The target is a type II toxin-antitoxin system PemK/MazF family toxin from Verrucomicrobiota.

Target sequence: MTSRGPRWPSRRLRFGTTPKMPSTTNYNRGDVVLVPFPFTDLTTSKQRPALVVSADNYNATRRDVVVVAITSQLPAVIAADEYEIGAPDLAACGLPKSSLVKLSKVVTLHQQLVVKRMGRMPAATLAQIPAQLREFFS

Starting binder sequence: EGYSFREIVEAMVSLAEEMEEEGLSIKELLEKAREEGYEEVLEAIDAISNYLWQNFISEGEALELVRRYLEREGLGDEFEVVKEIVEHAMDYD

Predicted structure:
Amino acid sequence: MTSRGPRWPSRRLRFGTTPKMPSTTNYNRGDVVLVPFPFTDLTTSKQRPALVVSADNYNATRRDVVVVAITSQLPAVIAADEYEIGAPDLAACGLPKSSLVKLSKVVTLHQQLVVKRMGRMPAATLAQIPAQLREFFS
Amino acid sequence: EGYSFREIVEAMVSLAEEMEEEGLSIKELLEKAREEGYEEVLEAIDAISNYLWQNFISEGEALELVRRYLEREGLGDEFEVVKEIVEHAMDYD
């Protein structure tokens, strides 16, 4: 096999890392946010959705936010530490396809690393998440 | 400021051509690129992914717009391979 890779246009694609725009938005529990990939090599700009689970008072007074990961990888059997986002809620969450909350994938990150708010989990659905988190840590 | 939709679809077509030439899925192409150091391939998929996340609410919406664009450009026969790239770029695990 020849070792030729594919040709990319001769000018480099410029990913404007969006200049670090100061976040003018406070994040609230239940917001679905786009964040950098928290467990990968930081040499790539890979973005993933996550659910804000930290309390509103924490988010308003601290520089960090606590999130849980959202995945599009749906298993055949939903585990106790997983919550499937129902189809009626996907648009409100700003999610492009069937999605699962991974309650065990808890990450604390600086609020300035949040790329954008994608949407918001409806309150009735959100109400289950703190209880499931408490159960997971019990 | 970032990439135009045209530039992103051109990147998709370039990856699709490489997939077809090598007989590889998108996952296999990316694994090969990581192993062999083809940085441009890795940069392309990251560009595509970031653009799609920034600009579309749903995967279906993205696929429909890409399909229509390819048809207008005379590249409709590339859509099935490009679809694999879009689906991969909008997965999150």

All structures and binding outcomes here are computed predictions, not measurements.

For the first step, consider the binder mutations E18→Y, E28→Q, Y38→L and M90→F. Relative to the starting design, predicted affinity is neither raised nor lowered. The mutations remove negative charges from helices 1 and 2, shrink a loop side chain and put a ring on helix 5. Neither design can be placed reliably on the target, so there are no contacts to compare, and the starting design remains the running best.

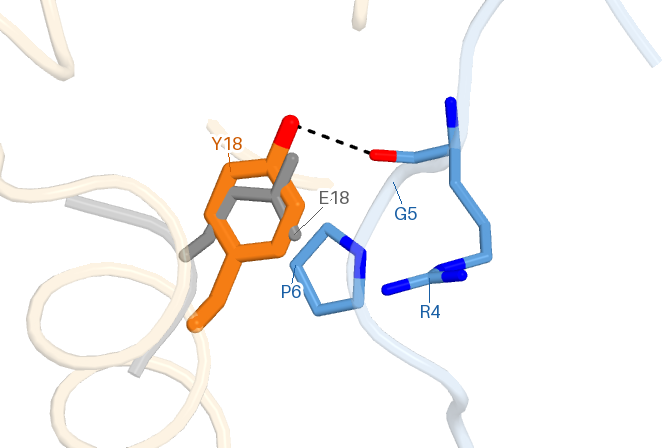
Binder mutation E18→Y, with the old side chain in gray, the new one in orange, and target residues R4, G5 and P6 in blue. These views use one predicted model apiece and draw its polar contacts as dashes; a bond that most other predictions lack is treated as absent in the text.

The S14→Y, E18→W and D91→S variant is predicted to bind the target about as well as the running best. It does settle into a definite position. On helix 1, Y14 lies against the target's R7 and W8 while W18 finds no lasting partner, and the loop residue S91 hydrogen bonds to the target's K97. These contacts bring no clear advantage, so the mutations are not kept.

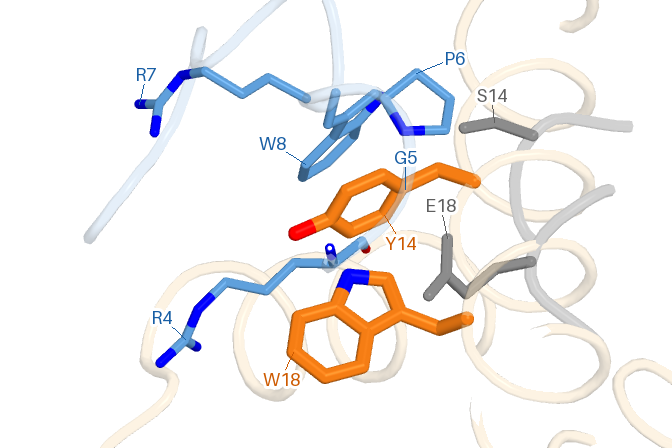
Binder mutations S14→Y and E18→W beside target residues R4, G5, P6, R7 and W8.

With S14→N, E22→Y, E40→K and Y92→L installed, the design is expected to be an inferior binder. This step alters helix 1, reverses a charge on helix 3 and removes an aromatic ring from the binder's tail. With no dependable model of either complex, contacts cannot explain the decline.

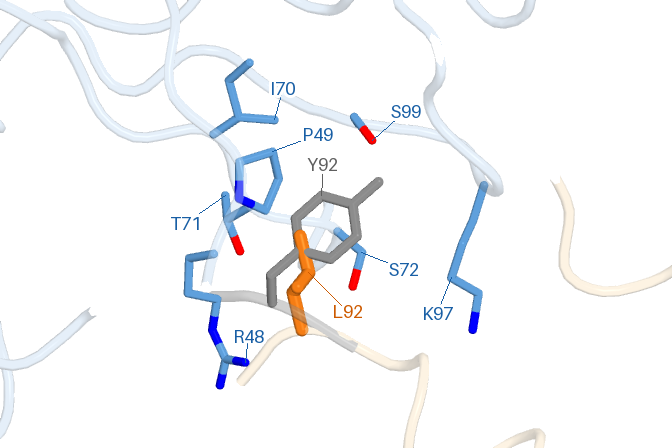
Binder mutation Y92→L among target residues R48, P49, I70, T71 and S72.

Computed for A44→F, E87→S and D91→S: essentially unaltered binding to the target. Helix 3 gains a bulky hydrophobic side chain, and two acidic residues near the C-terminus become small and neutral. The binder's placement is still uncertain, and the starting design stays.

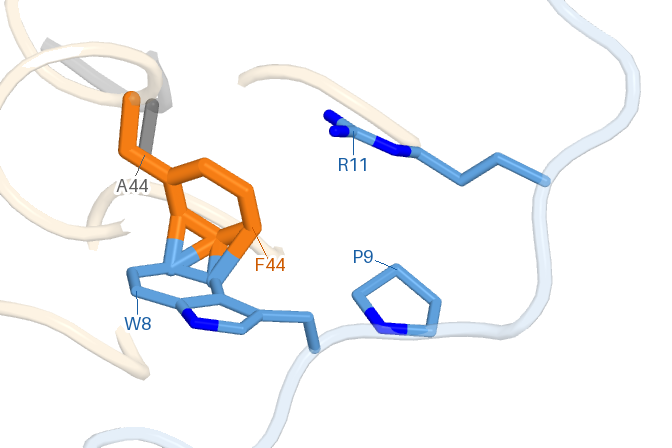
Binder mutation A44→F near target residues W8, P9 and R11.

The next step combines Y38→V, Q54→D and E59→V, and the prediction is a worse binder. Aspartate in helix 3 and valine in helix 4 both suit a helix less well than the residues they replace. That may contribute, but there is no trustworthy bound structure to check it against, and the mutations are dropped.

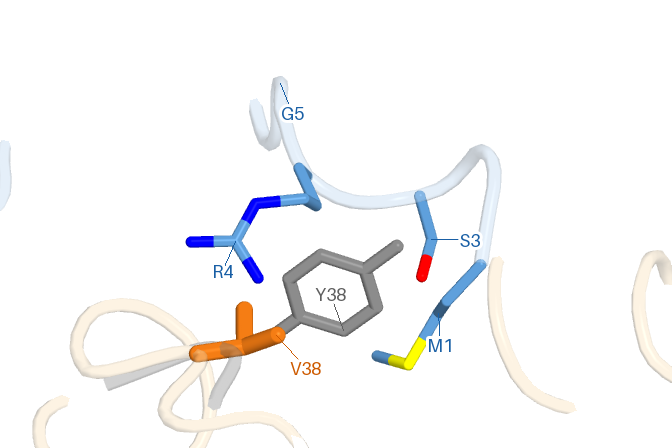
Binder mutation Y38→V near target residues M1, S3, R4 and G5.

Consider E1→Q, W53→F and F56→N. Relative to the running best, predicted affinity is greatly raised. Where the starting design has no clear binding position, this variant sets F53, on helix 3, against the target's L34, P49 and P96, a nonpolar patch well suited to a phenyl ring. In the following loop, N56 hydrogen bonds to the backbone of the target's M118, which a phenylalanine side chain cannot do. Q1 only grazes the target's T18.

The smaller ring may fit the patch better than tryptophan, with the asparagine helping to fix its orientation, though the step does not separate their effects. All three mutations are carried forward in the new running best.

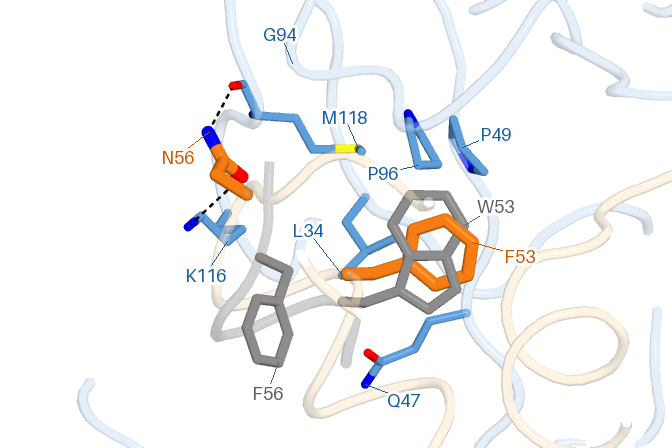
Binder mutations W53→F and F56→N with target residues L34, P49, P96, K116 and M118.

The I45→Y and D91→S variant is predicted to bind the target better. On helix 3, I45 has no consistent contact, whereas the longer Y45 reaches the target's K46, and aromatic rings rest well along lysine's hydrocarbon stem. At binder position 91, a salt bridge to the target's K97 becomes a hydrogen bond, and the backbone there now bonds to the target's K46.

The neighbors adjust too. The binder's D46 shifts its hydrogen bond from target T44 to S45, the backbone of its D93 gains one to target T71, and its Y92 loses one to the backbone of target K97. D91→S brings no gain in its earlier combinations, so the benefit may depend on Y45 or on an already established interface. Both mutations join the running best.

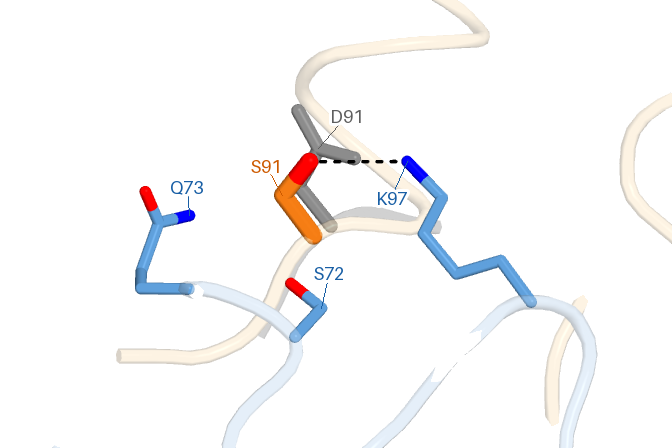
Binder mutation D91→S with target residues S72, Q73 and K97.

With L15→G, R34→H, F53→D and D93→H installed, the design is expected to be a far inferior binder. It no longer has a reliable position on the target. In the running best, L15 makes no sustained contact, R34 only brushes the target's D41, T43 and T44, and D93 bonds through its backbone to target T71. A likely culprit is F53→D, which puts a charge against the nonpolar patch, although glycine could also destabilize helix 1. None is kept.

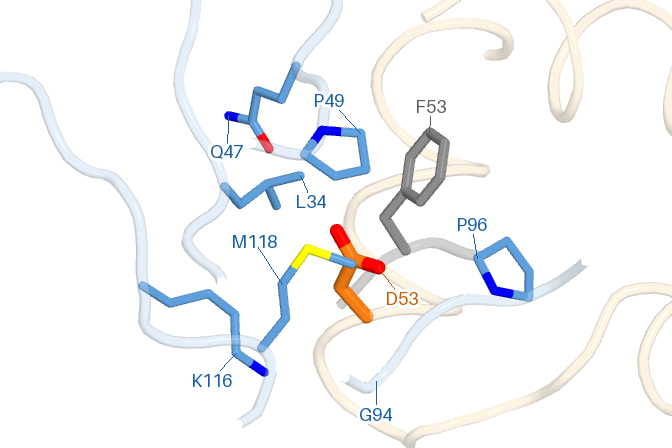
Binder mutation F53→D, laid onto the earlier design's pose, with target residues L34, P49 and P96.

Computed for F53→K and D93→Q: much weaker binding to the target. Again the complex cannot be modelled with confidence. Both charges have now fared badly at binder position 53, which suggests that the target's L34, P49 and P96 need a hydrophobic partner. Both variants also change the binder's D93, however, so neither isolates the ring's contribution.

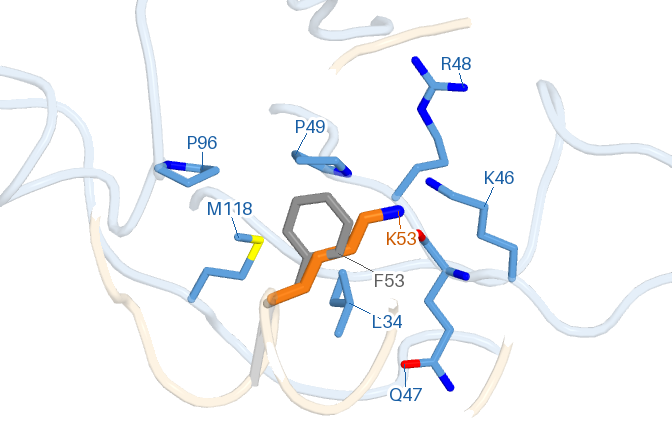
Binder mutation F53→K, laid onto the earlier design's pose, with target residues L34, Q47, P49 and P96.

Pairing A47→V with Y92→R gives what is predicted to be a much worse binder. In the running best, Y92 nestles among the target's R48, P49, I70, T71, S72, P96 and K97. Its backbone hydrogen bonds to target T71 and S72, and its hydroxyl to target S99. The variant has no well-defined bound position. A flexible, positive arginine is plausibly a poor substitute for a flat ring in a site already flanked by positive residues. The binder's A47 has no regular target contact, but a branched valine could disturb helix 3. The running best stands.

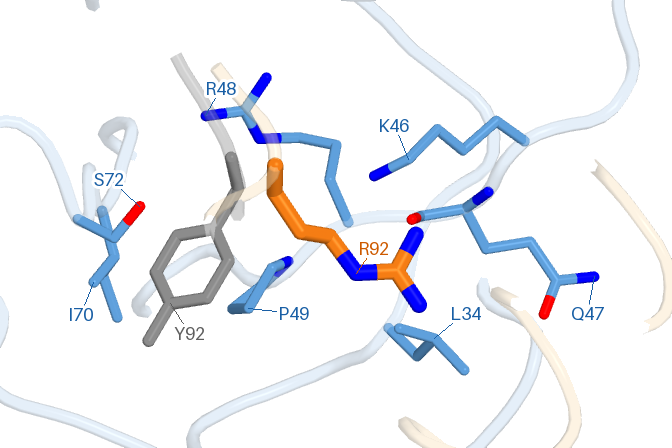
Binder mutation Y92→R, laid onto the earlier design's pose, with target residues R48, P49, I70 and S72.

Consider E40→D, S58→K and M90→F. Relative to the running best, predicted affinity hardly moves. D40, like E40, only skims the target around W8, and K58 gives up the serine's faint contact with target P96. F90 rests on that proline, as the methionine does. Elsewhere, the binder's Y92 gains contact with target L95, while its F53, Q54 and N56 lose their links to target P49, K116 and M118, respectively. The interface seems to tolerate this rearrangement without profiting from it, and the mutations are left behind.

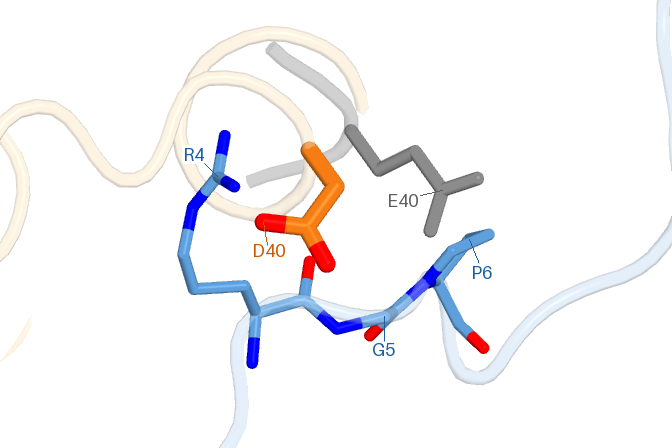
Binder mutation E40→D near target residues R4, G5 and P6.

The E18→L and D93→E variant is modelled as binding the target about as well. Unlike E18, which has no stable partner, L18 lies along the target's P6, R7, W8 and P9, and the binder's E22 now meets P6 too. E93 keeps the backbone hydrogen bond to target T71 and also reaches target Q73. Extra contact does not translate into a predicted gain here, so the running best is unchanged.

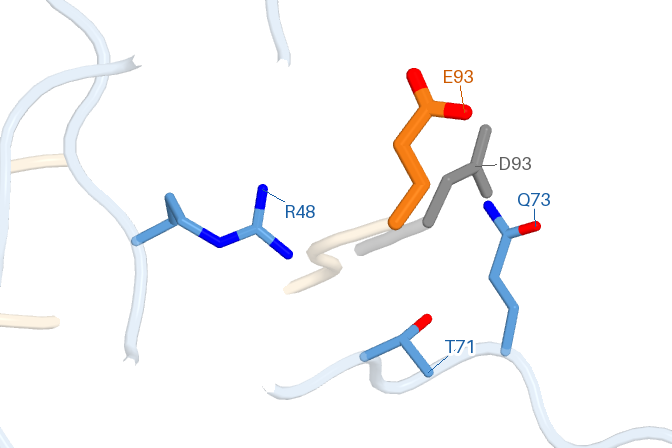
Binder mutation D93→E with target residues R48, T71 and Q73.

With L42→F, E43→Y and E59→D installed, the binder is expected to be markedly inferior. On helix 3, position 42 stays in marginal contact with the target's T43, and Y43 gains a contact with target R12. On helix 4, E59 leans on the target's K97, forms a salt bridge with it and shares a backbone hydrogen bond with target P96. The shorter D59 retains only the salt bridge.

The binder's Q54 also loses target K116, and its N56 and S91 lose their hydrogen bonds to target M118 and K97, though the backbone of its M90 gains one to K97. Shortening residue 59 may shift the whole interface, but the new rings on helix 3 could share the blame. The variant is discarded.

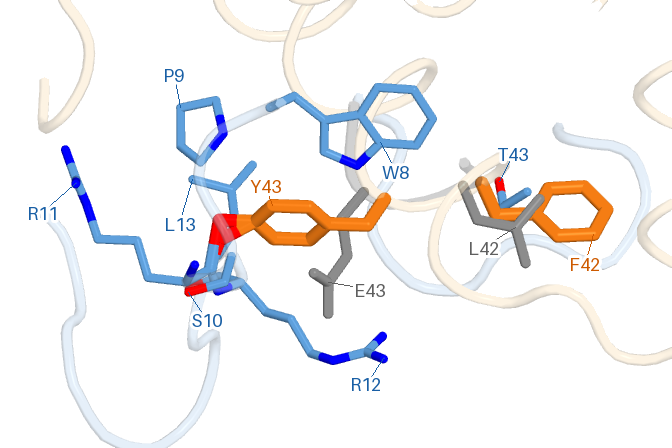
Binder mutations E43→Y and L42→F with target residues W8 through L13 and T43.

Computed for E7→F, E59→A and E87→Q: far weaker binding to the target. Binder position 7, on helix 1, trades contact with target P9 for F15, and the binder's Q54 slides from target K116 to V115. Q87 preserves a backbone hydrogen bond to target K97. A59, however, loses the salt bridge to that lysine and is left only just touching target P96. Both discarded variants that shorten E59 in this interface lose its backbone bond to P96, suggesting that glutamate's reach and charge help hold the target loop in place.

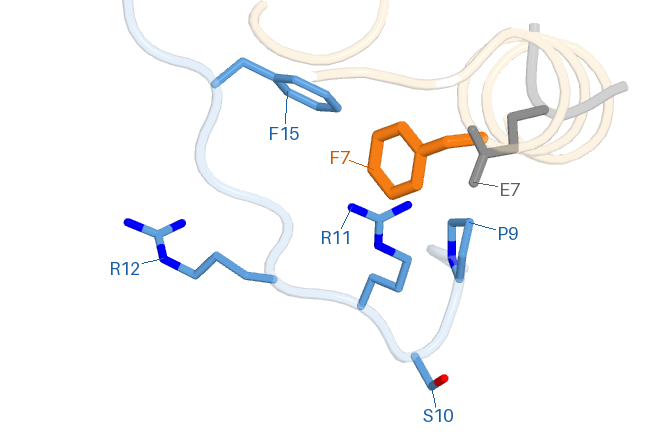
Binder mutation E7→F with target residues P9, R11, R12 and F15.

For E18→W, S58→T and M90→L together, the prediction is a better binder. W18 covers the target's G5 and P6, where the glutamate makes no persistent contact. T58, with its extra methyl group, turns a glancing touch on target P96 into proper packing, and L90 maintains the methionine's contact with the same proline. The binder's Y3 also gains hydrogen bonds to the backbone of target R14 and F15, while its Q54 loses contact with target K116.

A closer nonpolar fit around the prolines may explain the gain. Earlier variants with tyrosine, tryptophan or leucine at binder position 18 are neutral, which cautions against crediting W18 alone. All three mutations enter the running best.

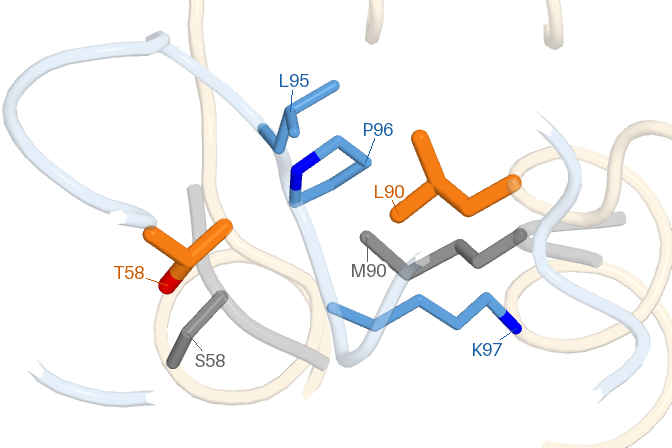
Binder mutations M90→L and S58→T with target residues L95, P96 and K97.

Consider S14→Y, I48→A, I57→Y and F79→W. Relative to the running best, predicted affinity is raised. S14 meets only the target's W8, whereas Y14 spreads across P6, R7 and W8, all good partners for an aromatic ring. Binder positions 48 and 79 make no firm target contact before or after, and position 57 stays at the edge of target P96.

The binder's Y3 leaves target R14 and F15 and, together with its A11 and A47, closes around target W8. Better burial of this tryptophan is a plausible source of the gain, whether it comes from Y14 or from repacking within the binder. All four mutations are kept.

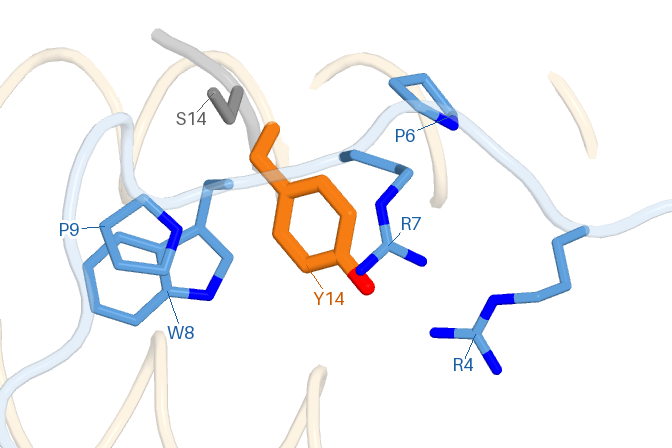
Binder mutation S14→Y with target residues P6, R7, W8 and P9.

This design is the overall best, with a confidently modelled interface and far better predicted binding than the start. Its sequence is: QGYSFREIVEAMVYLAEWMEEEGLSIKELLEKAREEGYEEVLEAYDAASNYLFQNNYTEGEALELVRRYLEREGLGDEWEVVKEIVEHALSYD

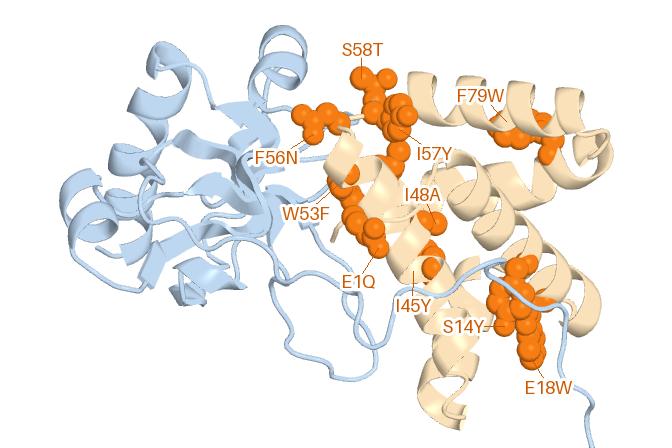
The whole final complex, with the target in pale blue, the binder in pale orange and the side chains that differ from the start as orange spheres.

The predictions favor a binder with aromatic anchors: F53 on the target's L34, P49 and P96, and Y92 in the site lined by target R48, P49 and I70 through S72. They favor compact side chains such as T58 and L90 against target P96, and a full-length glutamate at 59 to pair with target K97. Around this core, polar N56 and S91 supply hydrogen bonds to target M118 and K97, and Y45 rests on target K46. The target's stretch from G5 to W8 is best met by rings at binder positions 3, 14 and 18, with small alanines at 11, 44 and 47 lying against W8.

The predictions argue against a charge at binder position 53, against replacing the ring at 92, and against shortening E59. Because every step changes several residues, these preferences are inferred from combinations, and an added contact alone is no assurance of tighter predicted binding.